# A nanobody against Mycoplasmatota TsaB

A tyrosine on a loop of the target sits amid residues from the framework and all three complementarity-determining regions (CDRs) of a nanobody. The target is TsaB from Mycoplasmatota, the dimerization subunit of the tRNA threonylcarbamoyltransferase complex. All structures and binding outcomes here are computed, and none has been measured.

Target sequence: MRKLCLFIDTCLDKINLAIFDNEKEELYNYTSIEINKNLVDIVVERIDDFLKQSKVKKKAIKKLYITVGPGSFSGVRVGTNIAKTWKTVDPSVEVYTISTLKIQVPYGDGISCLDAKSNKQFVSIYRGNVGNIKIVDHEEYENMCKKNTDLSLFKNFANVDIFENLINNISNFELTEIEDIKPIYLKDPL

Starting nanobody: QVQLVESGGGLVQAGGSLRLSCVVSGSISDIAAMGWYRQAPGKQRELVAAIFRKGRTYYVDSVKGRFTISKDNAKKTVYLQMNSLKPEDTADYFCNLEEKGPPYRSVWGQGTQVTVSS

Here is the predicted structure of the unmutated complex.
Amino acid sequence: MRKLCLFIDTCLDKINLAIFDNEKEELYNYTSIEINKNLVDIVVERIDDFLKQSKVKKKAIKKLYITVGPGSFSGVRVGTNIAKTWKTVDPSVEVYTISTLKIQVPYGDGISCLDAKSNKQFVSIYRGNVGNIKIVDHEEYENMCKKNTDLSLFKNFANVDIFENLINNISNFELTEIEDIKPIYLKDPL
Amino acid sequence: QVQLVESGGGLVQAGGSLRLSCVVSGSISDIAAMGWYRQAPGKQRELVAAIFRKGRTYYVDSVKGRFTISKDNAKKTVYLQMNSLKPEDTADYFCNLEEKGPPYRSVWGQGTQVTVSS
Repeated sequence: MRKLCLFIDTCLDKINLAIFDNEKEELYNYTSIEINKNLVDIVVERIDDFLKQSKVKKKAIKKLYITVGPGSFSGVRVGTNIAKTWKTVDPSVEVYTISTLKIQVPYGDGISCLDAKSNKQFVSIYRGNVGNIKIVDHEEYENMCKKNTDLSLFKNFANVDIFENLINNISNFELTEIEDIKPIYLKDPL
Repeated sequence: QVQLVESGGGLVQAGGSLRLSCVVSGSISDIAAMGWYRQAPGKQRELVAAIFRKGRTYYVDSVKGRFTISKDNAKKTVYLQMNSLKPEDTADYFCNLEEKGPPYRSVWGQGTQVTVSS
């Protein structure tokens, strides 16, 4: 029986889904779905459609890989709630989590940045796979870049592919117990 | 302790080729991946290519089809074959090693200069 992993990202501007093999590091299928209506109303149907089109039964999915934010306020909640519900119904399922800022980095060290509301940015500096997520304004972001010219910049998933980055970051996801599956909120989620 | 030493840089005309080498020495427990970065004066360092433990490779778009990363485990060496070089490829090239954690550790070489003249 083939052991399949399902990747779910609802934290960004699209619903990003993939089916892959985490041991062979092979991407079997993927899709990006526009969020043109209420995310809560469409997400479950879109996941079910994706599994059906991929000829994969829901019960065959034993490993969920999800992003937990930062990102859109509703998006971070939807993704974590789907994973919690899935694990509650099928306790044999393992949930692996990663931040959106970490998955944006395809390899190694870097400064990872995502636009936030009110002209601010979510930022993390990664050195040795360790980061600390902050909300900063434009001036502070520029200063961080100037102080860290030895680090590559990754912003708003420009020139990177989230599905390629998923495969490159498999080992950087964390196995997460159900009580710890939580959205990444900063002090004032906007 | 682990050291990375790059070599193979130099001056080359546009359209030419260079092969960079990065030799790993010292005691290391578990390598997750190795990569090449480059940095031009006054610019941010940028990732160029990476090779993972199982041989899978990654390339930034600007070098896809022109550059090839490879490794020789017996020689503890990672290579960057650079073809169809352009003046914008001029930079210091740095080798990087990511140790599989915990603890996660990143090790850098000293760099080798590549200059591409028009």

Numbering runs sequentially along each chain, without an antibody scheme. The tyrosine is the target's Tyr107. Every edit is made in the binder, and each candidate is built from and compared with the reference, the best design so far.

## 1. Gly35 to Phe

Gly35, in CDR1, hydrogen bonds through its backbone to the target's Tyr107. If Gly35 were changed to Phe, binding would probably be severely compromised.

The candidate cannot be placed reliably on the target, so its contacts are unknown. A phenyl ring may find no room so close to the tyrosine. Gly35 stays.

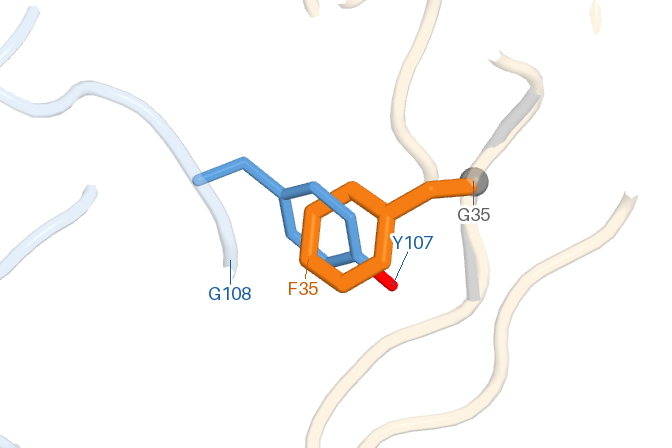
Gly35 to Phe, overlaid on the reference pose near target Tyr107 and Gly108, with the old side chain gray, the new one orange and target residues blue. Each close-up shows one of several predicted models, with close polar atoms joined by dashes; the text follows the consensus of the predictions, so the two can differ.

## 2. Phe52 to Met

Phe52, in CDR2, rests against the target's Tyr107 and its helix residue Asn168. With Phe52 to Met, predicted binding comes out weaker than for the reference.

Methionine reaches the same partners, but binder Tyr58 leaves target Glu164, and binder Ser106 loses its hydrogen bond to target Asp109. A flexible chain probably supports this surface less well than a flat, nonpolar ring. The edit is dropped.

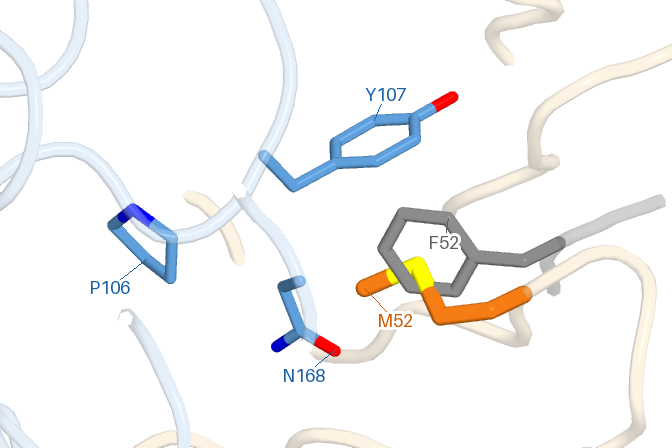
Phe52 to Met beside target Pro106, Tyr107 and Asn168.

## 3. Phe52 to His

This candidate puts a smaller, polar ring in place of the one touching target Tyr107 and Asn168. Carrying Phe52 to His, the binder forms a predicted interaction much weaker than that of the reference.

Histidine hydrogen bonds to target Glu25 but gives up both original contacts, and binder Tyr58 again leaves target Glu164. The position seems to need nonpolar packing more than a hydrogen bond. Phe52 is retained.

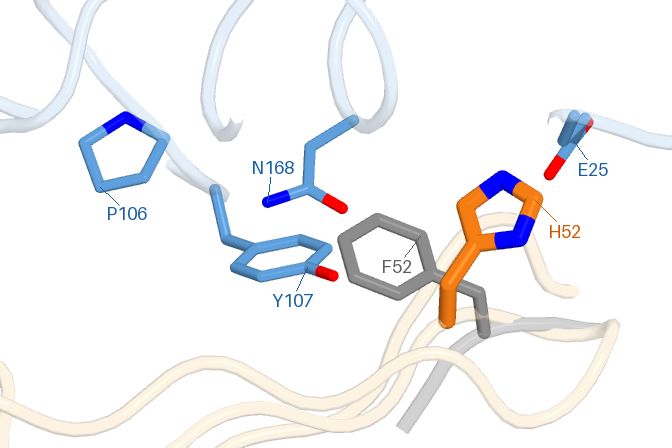
Phe52 to His among target Glu25, Pro106, Tyr107 and Asn168.

## 4. Leu97 to Thr and Glu98 to Gln

In CDR3, Leu97 only grazes target Tyr107, while Glu98 lies against target Tyr107 and Gly108, close to the like charge of Asp109. If Leu97 became Thr and Glu98 became Gln, binding would probably be improved.

Thr97 remains peripheral, and Gln98 keeps the packing without the negative charge. Binder Leu47 gains contact with target Phe154, while binder Tyr58 loses Glu164. Relief of charge repulsion is a plausible cause, although the paired edits cannot be credited separately. Both enter the reference.

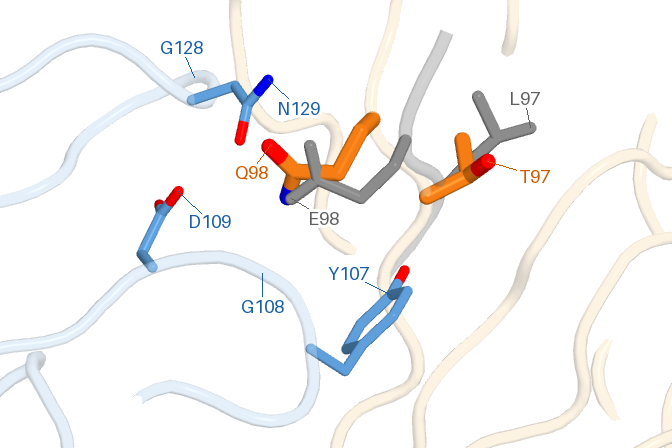
Leu97 to Thr and Glu98 to Gln near target Tyr107, Gly108, Asp109, Gly128 and Asn129.

## 5. Arg56 to Leu and Thr57 to Leu

In CDR2 of the reference, Arg56 hydrogen bonds to the backbone of target Glu25 and leans on Ile167, while Thr57 just brushes target Glu164. With both changed to Leu, predicted binding comes out far weaker.

No dependable binding arrangement emerges. Leucine lacks arginine's reach, charge and side-chain hydrogen bonding, which may matter beside an acidic strand, but either edit could be responsible. Neither is kept.

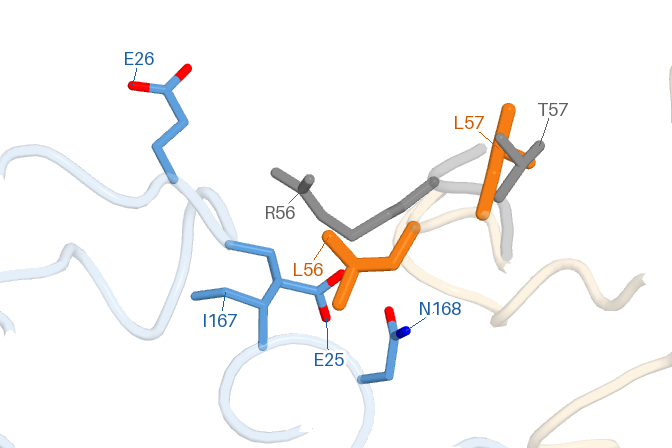
Arg56 to Leu and Thr57 to Leu, overlaid on the reference pose near target Glu25, Glu26, Ile167 and Asn168.

## 6. Tyr104 to Trp

Tyr104, in CDR3, lies against the target loop at Gly128 and Asn129. Carrying Tyr104 to Trp, the binder is predicted to interact more strongly than the reference.

Trp104 hydrogen bonds through its backbone to target Asn129 and touches both that residue and Ser171 on a helix. Binder Tyr58 also regains target Glu164. The gain may come from the new backbone bond or the wider reach of the ring. Trp104 is carried forward.

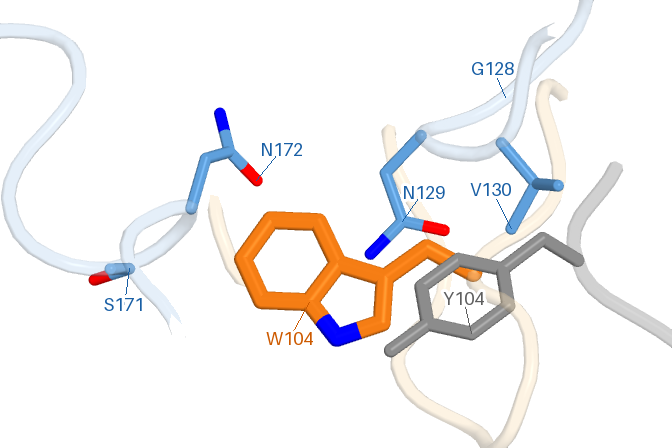
Tyr104 to Trp with target Gly128, Asn129, Val130, Ser171 and Asn172.

## 7. Ala33 to Gly

Ala33, in CDR1, touches target Tyr107. If Ala33 were trimmed to Gly, binding would probably be improved.

The backbone of Gly33 now hydrogen bonds to the tyrosine, and binder Trp104 extends its contact to target Asn172. Removing the methyl group may let the tyrosine approach the main chain more closely. This candidate becomes the reference.

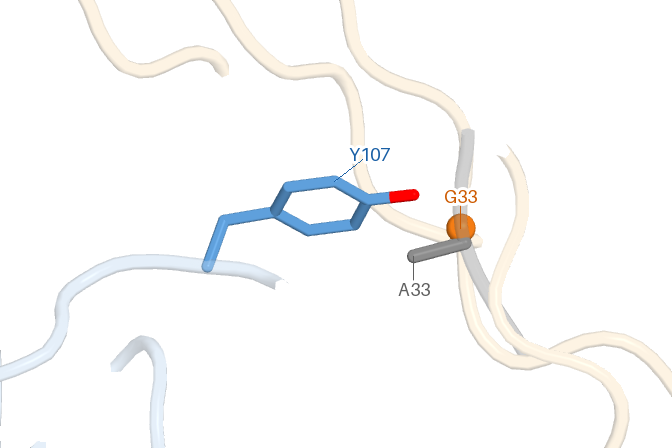
Ala33 to Gly beside target Tyr107.

## 8. Trp104 to Tyr

Trp104 now contacts target Asn129, Ser171 and Asn172, with its backbone bonded to Asn129. With Trp104 returned to Tyr, predicted binding comes out much weaker than for the reference.

Tyrosine touches target Gly128 and Asn129 but loses the backbone bond and the helix contacts. Elsewhere, binder Tyr37 loses a hydrogen bond to the target's Tyr107 backbone, and binder Tyr58 and Trp108 leave target Glu164 and Asp109, respectively. The penalty may reflect this wider loosening as much as the local change. Trp104 stays.

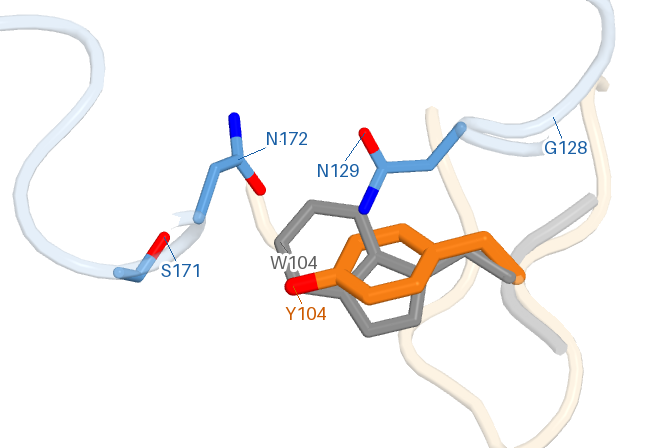
Trp104 to Tyr near target Gly128, Asn129, Ser171 and Asn172.

## 9. Trp104 to Thr

Here a small polar side chain replaces the ring spanning target Asn129, Ser171 and Asn172. Carrying Trp104 to Thr, the binder forms a predicted interaction that roughly matches that of the reference.

Threonine loses the helix contacts but keeps the backbone bond to Asn129 and adds a side-chain bond to it. Binder Trp108 also hydrogen bonds to target Asp109. These bonds may compensate for the lost packing, so bulk appears dispensable. The reference is unchanged.

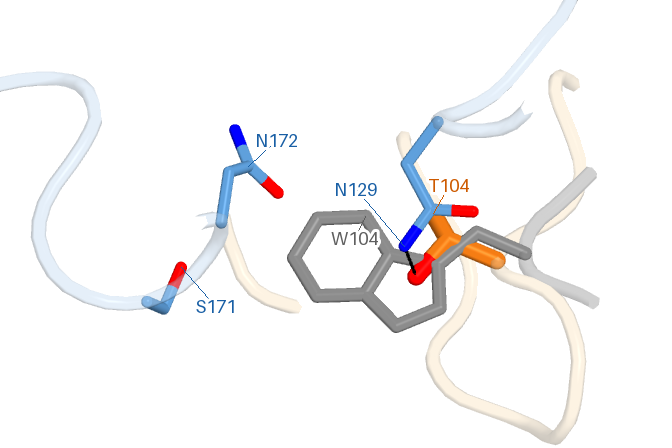
Trp104 to Thr near target Asn129, Ser171 and Asn172.

## 10. Thr97 to Tyr

Thr97 makes only glancing contact with target Tyr107. If Thr97 were changed to Tyr, binding would probably be little affected.

The larger residue is just as marginal to the interface, suggesting that this side chain points away from the target. The edit is not adopted.

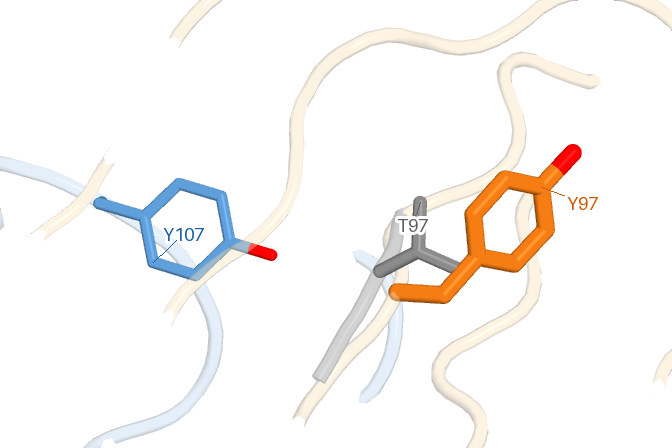
Thr97 to Tyr near target Tyr107.

## 11. Arg105 to Thr

Arg105, in CDR3, skims target Gly128. With Arg105 to Thr, predicted binding comes out about equal to that of the reference.

Threonine makes the same faint contact, so arginine's length and charge seem to contribute little here. The reference keeps Arg105.

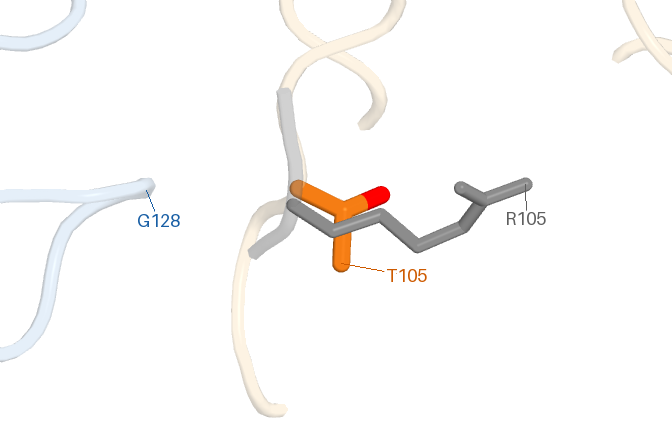
Arg105 to Thr near target Gly128.

## 12. Tyr58 to Val and Asn96 to His

Tyr58, in CDR2, rests on target Pro106 and Glu164, while Asn96, in CDR3, hydrogen bonds to target Tyr107 through backbone and side chain. Carrying Tyr58 to Val and Asn96 to His, the binder is predicted to interact more weakly than the reference.

His96 preserves the hydrogen bonds and adds packing against the tyrosine, but Val58 scarcely reaches target Pro106 and Asn168. Binder Gln98 and Trp104 also lose target Gly108 and Asn172, respectively. Lost aromatic coverage at position 58 could explain the decline, but so could crowding by histidine. Both edits are dropped.

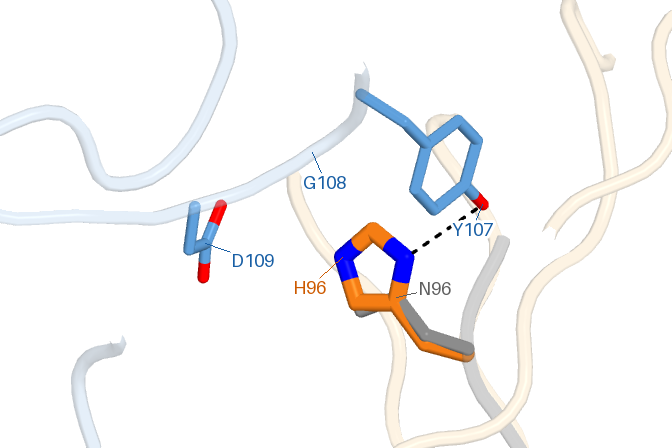
Asn96 to His beside target Tyr107, Gly108 and Asp109.

## 13. Arg56 to Tyr

Arg56 links the backbone of target Glu25 to the helix at Ile167. If Arg56 were changed to Tyr, binding would probably be badly compromised.

As in the candidate containing Leu56, the model finds no trustworthy placement. This edit stands alone, which strengthens the inference that the position needs a long, flexible, positively charged hydrogen-bond donor. Arg56 remains.

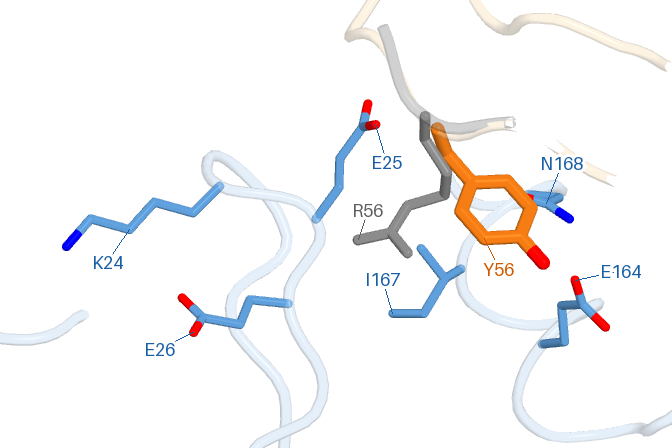
Arg56 to Tyr, overlaid on the reference pose near target Lys24, Glu25, Glu26, Glu164, Ile167 and Asn168.

## 14. Thr97 to Leu and Trp104 to Tyr

Thr97 sits at the fringe of target Tyr107, while Trp104 engages target Asn129, Ser171 and Asn172. With Thr97 to Leu and Trp104 to Tyr, predicted binding comes out about equal to that of the reference.

Leu97 stays marginal, Tyr104 retains only packing against Asn129, and binder Trp108 gains a hydrogen bond to target Asp109. The contacts do not clearly explain why tyrosine is tolerated here yet costly in candidate 8. Its effect evidently depends on context, which tempers the case for tryptophan. Neither edit is carried forward.

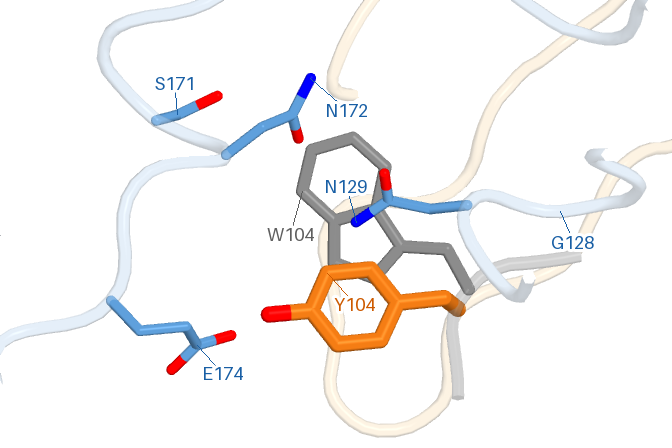
Trp104 to Tyr with target Gly128, Asn129, Ser171, Asn172 and Glu174.

## 15. Gly35 to Glu

Gly35 still offers its backbone to target Tyr107. Carrying Gly35 to Glu, the binder is predicted to interact far more weakly than the reference.

No reliable complex is obtained. Since aromatic and acidic replacements fare alike, lack of space is the simplest explanation, perhaps aggravated here by the charge of target Asp109. Gly35 is kept.

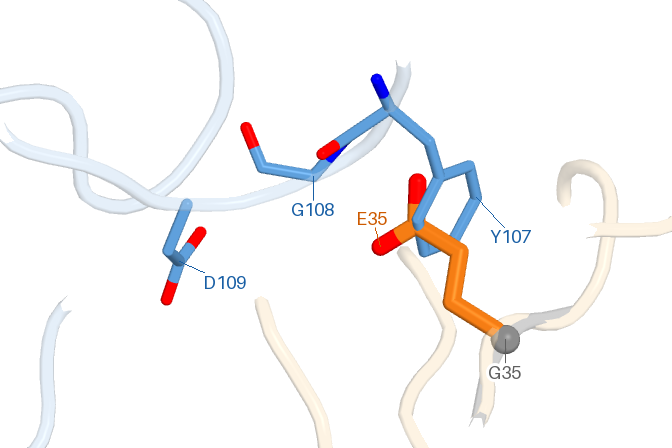
Gly35 to Glu, overlaid on the reference pose near target Tyr107, Gly108 and Asp109.

## What the target wants from a binder

The best design is candidate 7, which carries Ala33 to Gly, Leu97 to Thr, Glu98 to Gln and Tyr104 to Trp. Its interface is modelled with confidence, and its predicted binding is far better than that of the starting nanobody.

Final nanobody: QVQLVESGGGLVQAGGSLRLSCVVSGSISDIAGMGWYRQAPGKQRELVAAIFRKGRTYYVDSVKGRFTISKDNAKKTVYLQMNSLKPEDTADYFCNTQEKGPPWRSVWGQGTQVTVSS

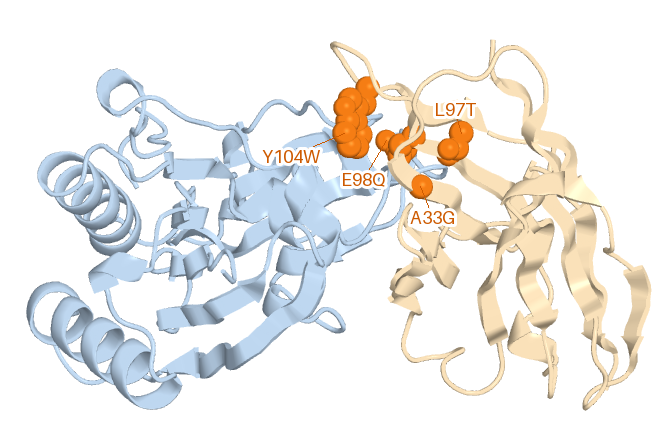
The whole final complex, with the target pale blue, the binder pale orange and side chains that differ from the start as orange spheres.

Above all, the predictions favor a close fit around target Tyr107. Binder Gly33 and Gly35 leave room and offer backbone hydrogen bonds, Asn96 adds polar contacts, and Phe52 supplies a nonpolar ring. Framework Tyr37 and Leu47 also line this site, while Gln39, Gln44 and Arg45 bond to the target backbone between Cys145 and Ser152. These framework positions are untested.

Around that center, the predictions favor binder Arg56 between target Glu25 and Ile167. More tentatively, since the evidence comes from paired edits, they favor aromatic Tyr58 over target Pro106 and Glu164, and neutral Gln98 beside target Asp109. Binder position 104 does well with Trp or Thr, both hydrogen bonded to target Asn129, whereas Tyr is inconsistent. Positions 97 and 105 appear permissive.

The changes to avoid, by these predictions, are large side chains at binder position 35, flexible or polar replacements for Phe52, loss of Arg56 and, probably, a negative charge facing the target's Asp109.